The target is an ESAT-6-like protein from Lentzea.

Target sequence: MIKVTFGELQSASSQINSAYNKITGELEGLEGRVKAVLAGYDGESSEAYNNAQREWDTAAAELAQVLSSVGVAVQQAADAYQEGERRNASRWG

Starting minibinder sequence: MSAKEKVIKVIEKLTKKQKKFKAKGKKRAEAAGDDKGEKILEMSEDFFSKLEELIEMLKEFVA

The predicted pose of the binder on its target:
Amino acid sequence: MIKVTFGELQSASSQINSAYNKITGELEGLEGRVKAVLAGYDGESSEAYNNAQREWDTAAAELAQVLSSVGVAVQQAADAYQEGERRNASRWG
Amino acid sequence: MSAKEKVIKVIEKLTKKQKKFKAKGKKRAEAAGDDKGEKILEMSEDFFSKLEELIEMLKEFVA
């Protein structure tokens, strides 16, 4: 079965939106938790750690950018499905 | 590009960026040291599990 109902599509879209919003928030919160852990240790960060931190920041930003596109892509797919259903219904009218 | 193909492309990008992000996280943990590194990686486990779930949801959405 390759056909889904509009209701099933809306439910899936809503679940995906909820998931990516949670994941985006967790990505943002993850760095705060890491900083809190590191603040609990004495000593200064090393140059090697600072370099790795910058690379991590870049990778995190790239991931966040892709995450931000999830909602738009899913909504566009849901809209296209709904448009196809309207055309099919009008063919019988 | 169809709307379905746009979601498939997002899945591909997400998978690629997750792999890079995980690798950089391991590198940061190694640089932080044994005890600090272990805590940093432990905090990331739930995030990766949830990200994998999102990727599967997207695959199902376009299946």
């Amino acid at each position: 079965m390759i056909k889904v109902t509009f209701g099933e599509l809306q439910s899936a879209s809503s679940q995906i939106n909820s998931a990516y919003n949670k994941i985006t928030g967790e990505l943002e919160g993850l760095e705060g938790r890491v900083k809190a852990v590191l603040a609990g240790y004495d000593g200064e960060s090393s140059e090697a750690y600072n370099n790795a931190q910058r690379e991590w920041d870049t990778a995190a930003a790239e991931l966040a950018q892709v995450l931000s596109s999830v909602g738009v892509a899913v909504q566009q797919a849901a809209d296209a499905y709904q448009e196809g259903e309207r055309r099919n219904a009008s063919r019988w009218g | 590009m169809s709307a379905k193909e746009k979601v498939i492309k997002v899945i591909e990008k997400l998978t690629k960026k997750q792999k890079k992000f995980k690798a950089k996280g391991k590198k940061r943990a190694e640089a932080a040291g044994d005890d600090k590194g272990e805590k940093i990686l432990e905090m990331s486990e739930d995030f990766f599990s949830k990200l994998e779930e999102l990727i599967e949801m997207l695959k199902e959405f376009v299946a």

All structures here are computer models of the target with its binder, so every binding outcome is a prediction rather than a measurement.

What happens if the binder takes two swaps, L to K at position 51 and L to S at position 58? Both leucines sit in its second helix, L51 against target L63 and L58 against target I16.

Prediction: The modelled interaction gets much weaker, and the binder adopts a different pose. K51 lies against target L27 and W56, while S58 only grazes target I16 and L63. These hydrophobic surfaces probably make poor partners for charged or small polar groups. The starting design remains the current lead.

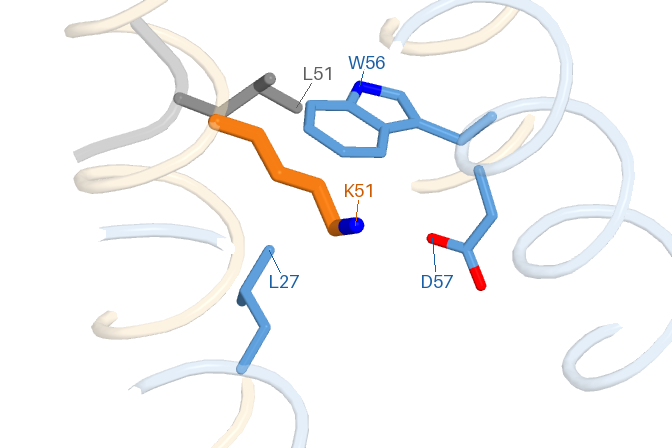
L to K at position 51 near target L27, W56 and D57, with the old binder laid onto the new pose (old side chain gray, new orange, target residues blue). Each close-up shows one of several predicted models, with close polar atoms joined by dashes; a bond that most other predictions lack is treated as absent in the text.

How about A to L at position 3 with L to I at position 14, in the first helix? A3 rests on target Q76 and A77, and L14 on target V66 and L67.

Prediction: The pair is expected to weaken binding. L3 adds target A80, while I14 trades target L67 for V70. Isoleucine branches closer to the backbone and may fit less well, though either swap could be responsible.

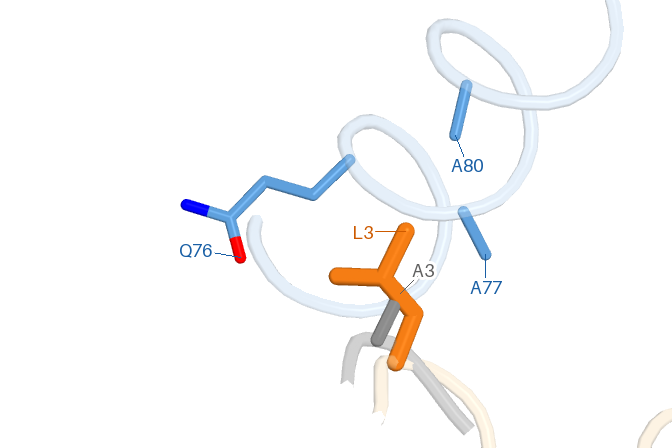
A to L at position 3, with target Q76, A77 and A80.

Does K to T at position 6 matter? This first-helix lysine only brushes target Q76.

Prediction: The modelled interaction is essentially unchanged. T6 skims target A73 and Q76, so neither side chain seems to contribute much.

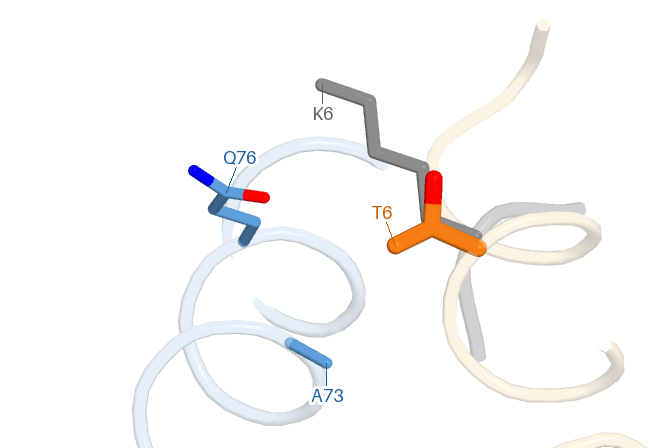
K to T at position 6, with target A73 and Q76.

What does K to S at position 24 do? K24, in the first helix, lies against target E55 and A59 and forms a salt bridge with E55.

Prediction: The modelled interaction gets stronger, and this design becomes the current lead. S24 gives up the salt bridge and sits against target E55 and W56. Elsewhere, binder K36 gains a hydrogen bond to the backbone of target V37, and binder I40 reaches target L38. A shorter side chain may let the helices settle differently around the bulky tryptophan.

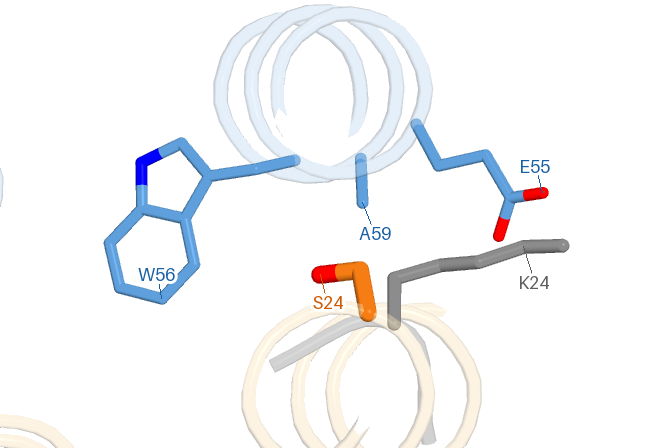
K to S at position 24, with target E55, W56 and A59.

What about A to V at position 32? Late in the first helix, A32 makes only glancing contact with target L38 and Y41.

Prediction: Computed binding stays about level. V32 packs against both residues and target Y49, but binder R28 loses target V34, so gains and losses may cancel.

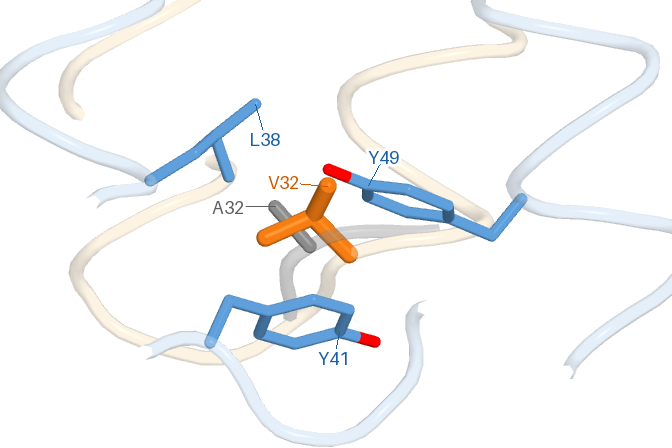
A to V at position 32, with target L38, Y41 and Y49.

And if A to V at position 32 comes with K to R at position 20? A32 skims target L38 and Y41, while K20 touches target A59 and forms a salt bridge with target E62.

Prediction: The modelled effect is neutral. V32 packs as in the previous trial, and R20 keeps both of lysine's contacts, suggesting that either positive side chain serves.

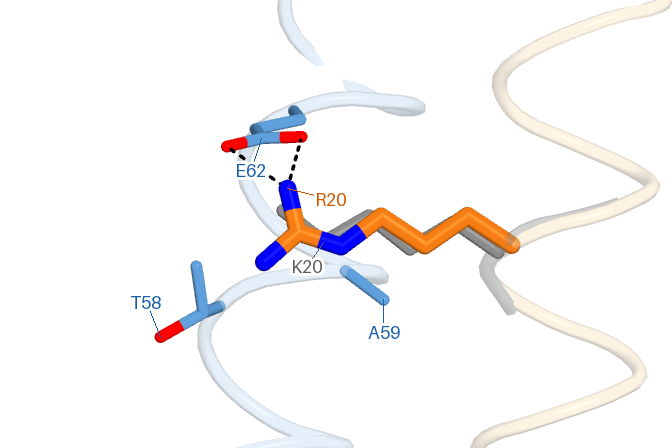
K to R at position 20, with target T58, A59 and E62.

What follows from reversing a charge, K to E at position 16? This first-helix lysine has no lasting contact with the target.

Prediction: The modelled interaction hardly changes. E16 finds no steady partner either, which probably explains the tolerance.

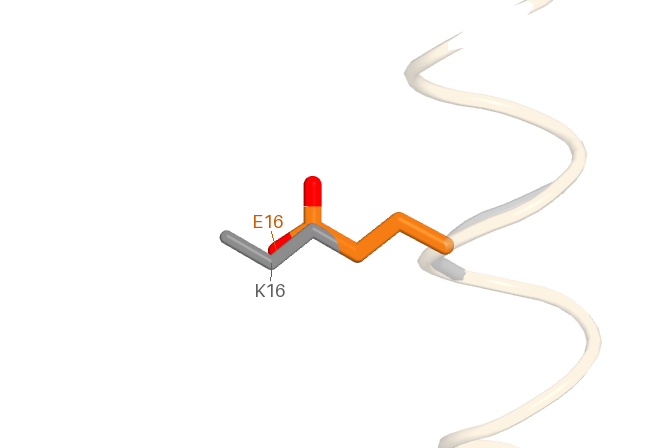
K to E at position 16, with no target residue close enough to draw.

How does S to K at position 44 fare? S44, in the second helix, lightly touches target L30 and W56.

Prediction: This swap is predicted to weaken binding. K44 presses against target W56, and the binder also gains contacts with target V37 and L38. The cost of putting a long, charged side chain in a hydrophobic spot likely outweighs the extra packing.

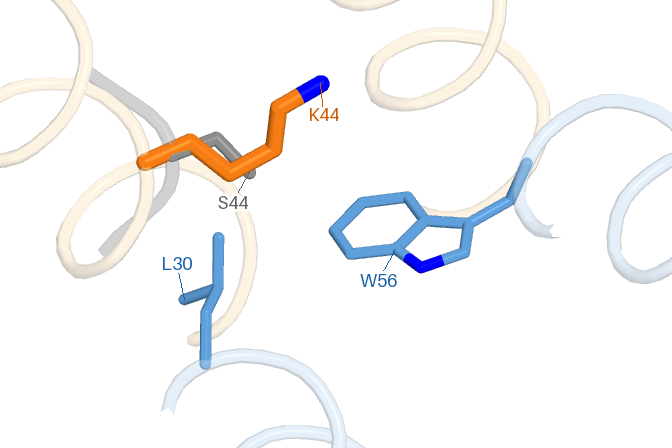
S to K at position 44, with target L30 and W56.

What comes of F to Y at position 21 plus L to F at position 51? F21 nestles among target L27, L30, W56, A59, A60 and L63, and binder L51 meets that same L63.

Prediction: The predicted effect is strongly negative. Y21 loses target L30, F51 spreads onto target I23 and L67, and binder K36 loses its hydrogen bond to target V37. A buried hydroxyl, a crowding ring or both could disturb this nonpolar cluster.

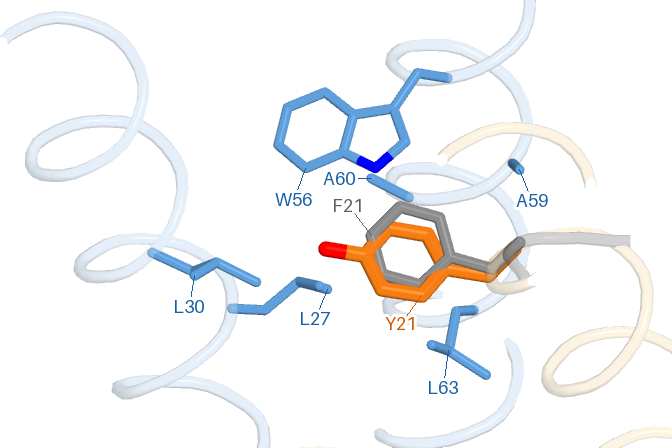
F to Y at position 21, with target L27, L30, W56, A59, A60 and L63.

What if S to K at position 24 accompanies R to Y at position 28? S24 contacts target E55 and W56, and R28, a helical turn along, contacts target V34 and W56.

Prediction: Modelled binding is about the same, so the current lead keeps S24 and R28. Y28 adds target L38, Y49 and A52 and hydrogen-bonds to target Q53. K24 regains its salt bridge to target E55 as binder K27 loses its own. The tyrosine's broad packing may offset the lysine's return.

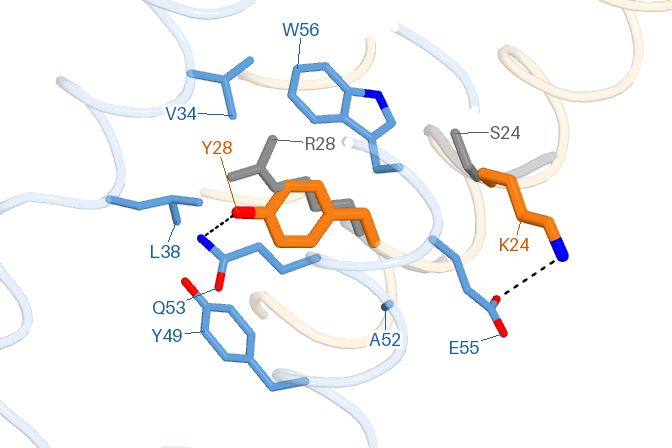
R to Y at position 28 and S to K at position 24, with target V34, L38, Y49, Q53, E55 and W56.

How do K to Y at position 17 and K to I at position 36 play out? K17 lies along target E62 and L63, pairing with the glutamate's charge. K36, early in the second helix, hydrogen-bonds to the backbone of target V37.

Prediction: The modelled interaction gets far weaker. Y17 touches target E62, L63 and V66, and I36 touches target V34 and V37. The backbone hydrogen bond is gone, and target E62 loses its salt bridges from binder positions 17 and 20. The added packing apparently cannot replace these polar links.

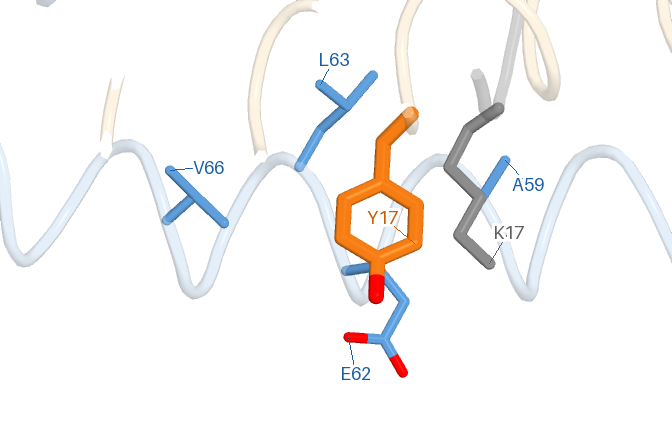
K to Y at position 17, with target A59, E62, L63 and V66.

What about K to M at position 20 with L to I at position 54? K20 contacts target A59 and pairs with target E62, while L54 rests on target Y20 and I23.

Prediction: The computed effect is negative. Uncharged M20 only grazes target E62, I54 shifts from target Y20 to A19, and binder F61 loses target I16. The missing salt bridge and the altered packing are both plausible causes.

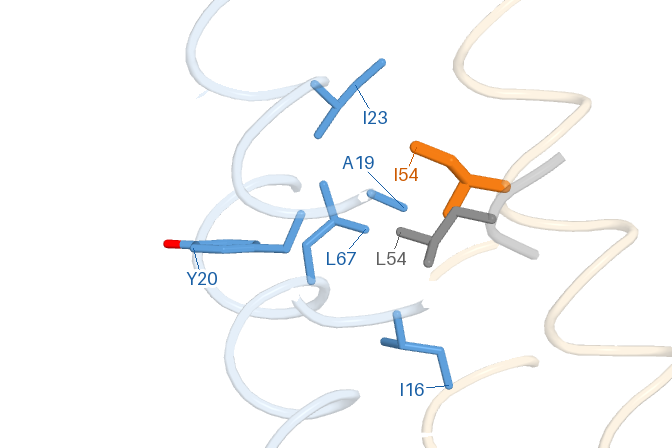
L to I at position 54, with target I16, A19, Y20, I23 and L67.

How does the second helix take F to H at position 47 and L to V at position 54? F47 spans target I23, E26, L27, L30 and L63, and L54 covers target Y20 and I23.

Prediction: Together they are expected to weaken binding. H47 no longer reaches target L30 or L63, V54 packs only against target A19, and binder F21 loses target L27 and L30. The smaller side chains probably leave the hydrophobic interface underfilled.

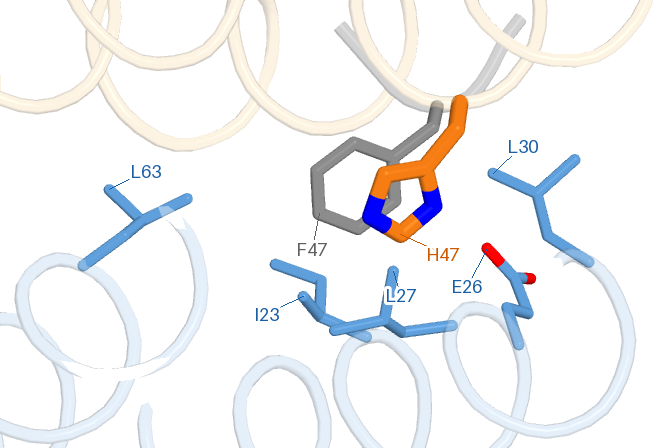
F to H at position 47, with target I23, E26, L27, L30 and L63.

What does S to G at position 44 do? The serine sits just within reach of target L30 and W56.

Prediction: There is little change in modelled binding. G44 makes no steady target contact, suggesting that serine's light touch is dispensable.

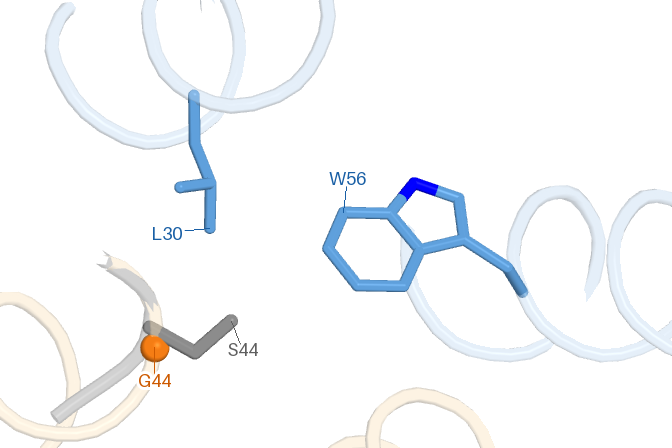
S to G at position 44, with target L30 and W56.

What happens with G to V at position 25 and K to R at position 36? G25, in the first helix, brushes target W56, while K36 rests on target V37 and hydrogen-bonds to its backbone.

Prediction: The predicted effect is positive, and both swaps join S24 in the current lead. V25 packs against target W56, R36 lies against target V37 and Y41 without that hydrogen bond, and binder M43 regains target V37. Valine may fill a gap and arginine's flat tip may suit the tyrosine ring, but the trial cannot apportion the credit.

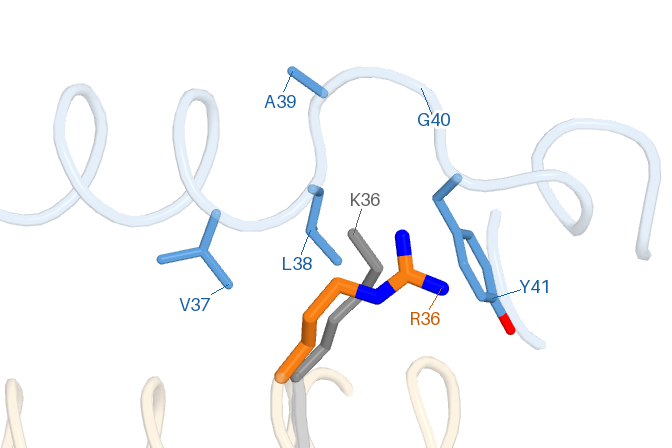
K to R at position 36, with target V37, L38, A39, G40 and Y41.

Does S to A at position 44 make a difference? In the current lead, S44 just skims target L30.

Prediction: The modelled interaction holds steady, and A44 makes the same faint contact. With glycine and alanine tolerated but lysine disfavored, this position seems to suit small, uncharged residues.

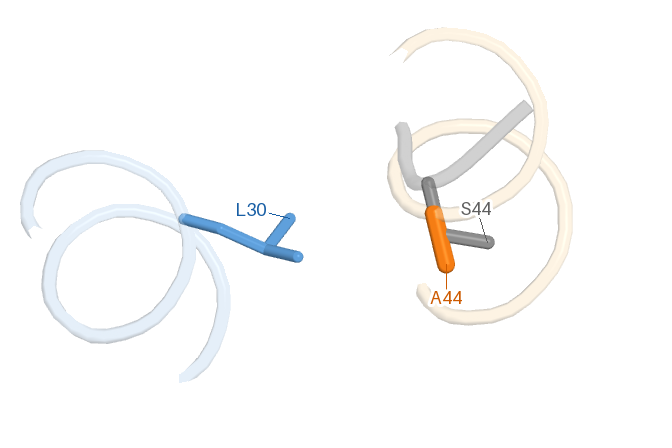
S to A at position 44, with target L30.

How about A to P at position 3 with A to V at position 32? A3 touches target Q76 and A77, and A32 grazes target L38 and Y41.

Prediction: The computed effect is neutral. P3 adds target A80, and proline is often tolerated near the start of a helix. V32 packs against target L38, Y41 and Y49, but the backbone of binder A31 loses its hydrogen bond to that Y41, possibly cancelling any gain.

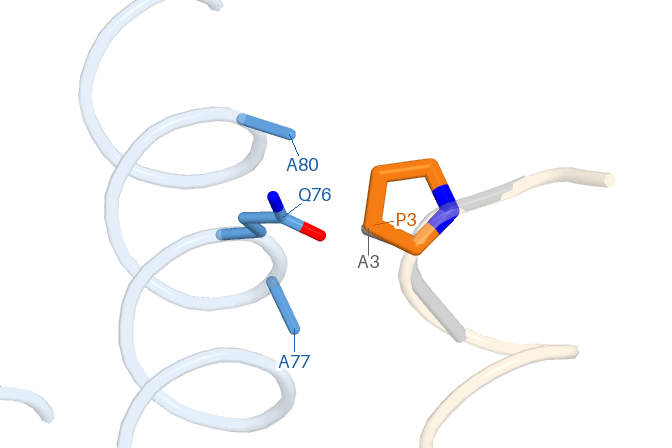
A to P at position 3, with target Q76, A77 and A80.

What results from R to L at position 28 and M to L at position 43? R28 now forms a salt bridge with target E31 and touches target V34, A52 and W56. M43, in the second helix, covers target R33, V34 and V37.

Prediction: The modelled interaction gets weaker. L28 contacts target L38, Y49, A52, Q53 and W56 but cannot form the salt bridge, and L43 keeps only target R33. Lost charge pairing or reduced coverage of target V34 could be the cause.

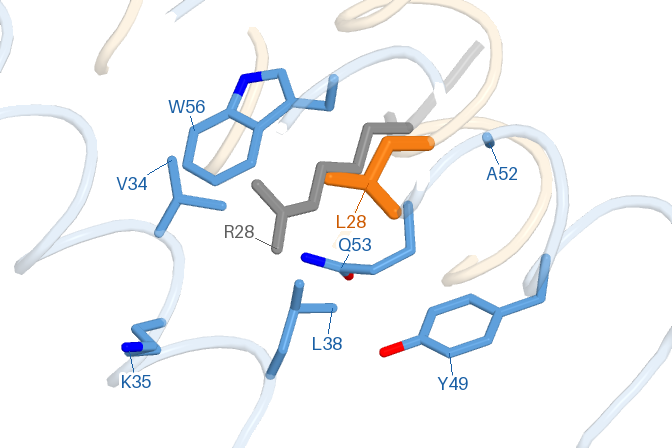
R to L at position 28, with target V34, L38, Y49, A52, Q53 and W56.

And M to L at position 43 alone? Again, the methionine starts against target R33, V34 and V37.

Prediction: Computed binding is about unchanged, although L43 retains only target R33. The previous loss therefore probably comes from leucine at binder position 28, alone or in combination.

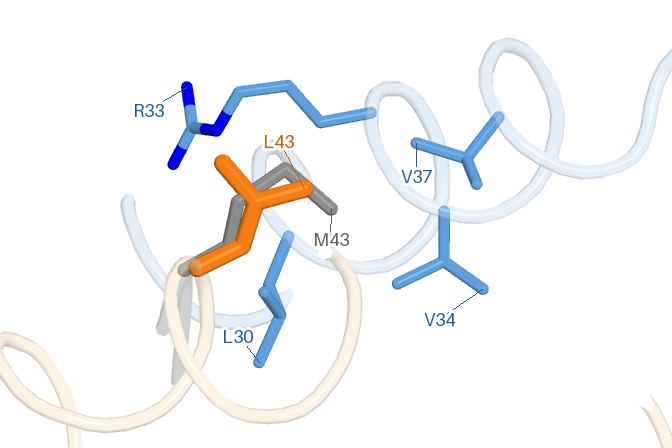
M to L at position 43, with target L30, R33, V34 and V37.

The best design overall carries K to S at position 24, G to V at position 25 and K to R at position 36. It is predicted to bind more strongly than the starting design, with a confidently modelled interface.

Final sequence: MSAKEKVIKVIEKLTKKQKKFKASVKKRAEAAGDDRGEKILEMSEDFFSKLEELIEMLKEFVA

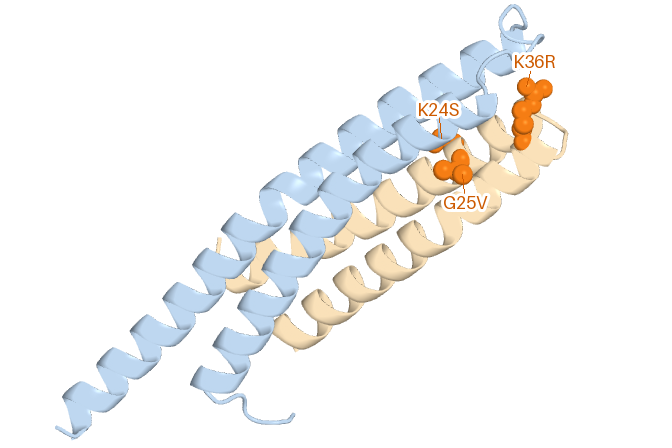
The final complex, with the target pale blue, the binder pale orange and side chains that differ from the start as orange spheres.

The predictions favor a closely fitted hydrophobic core: binder F21, F47 and L51 around target L27, L30 and L63, extended by binder L54 and L58 toward target I23 and I16. Trials that make these residues more polar or change their shape all fare worse, though each involves paired swaps. Beside target W56, the preferred binder has a small serine at 24, valine at 25 (tested only with arginine at 36) and a small, uncharged residue at 44.

Around that core, the models favor positive side chains at binder positions 17 and 20 facing target E62, and a long positive one at 36 near target V37 and Y41. Binder position 28 appears to suit a large side chain with a polar tip, such as arginine or possibly tyrosine. The predictions argue against putting charge into the core or trading these polar partners for hydrophobic ones, even when doing so adds contacts.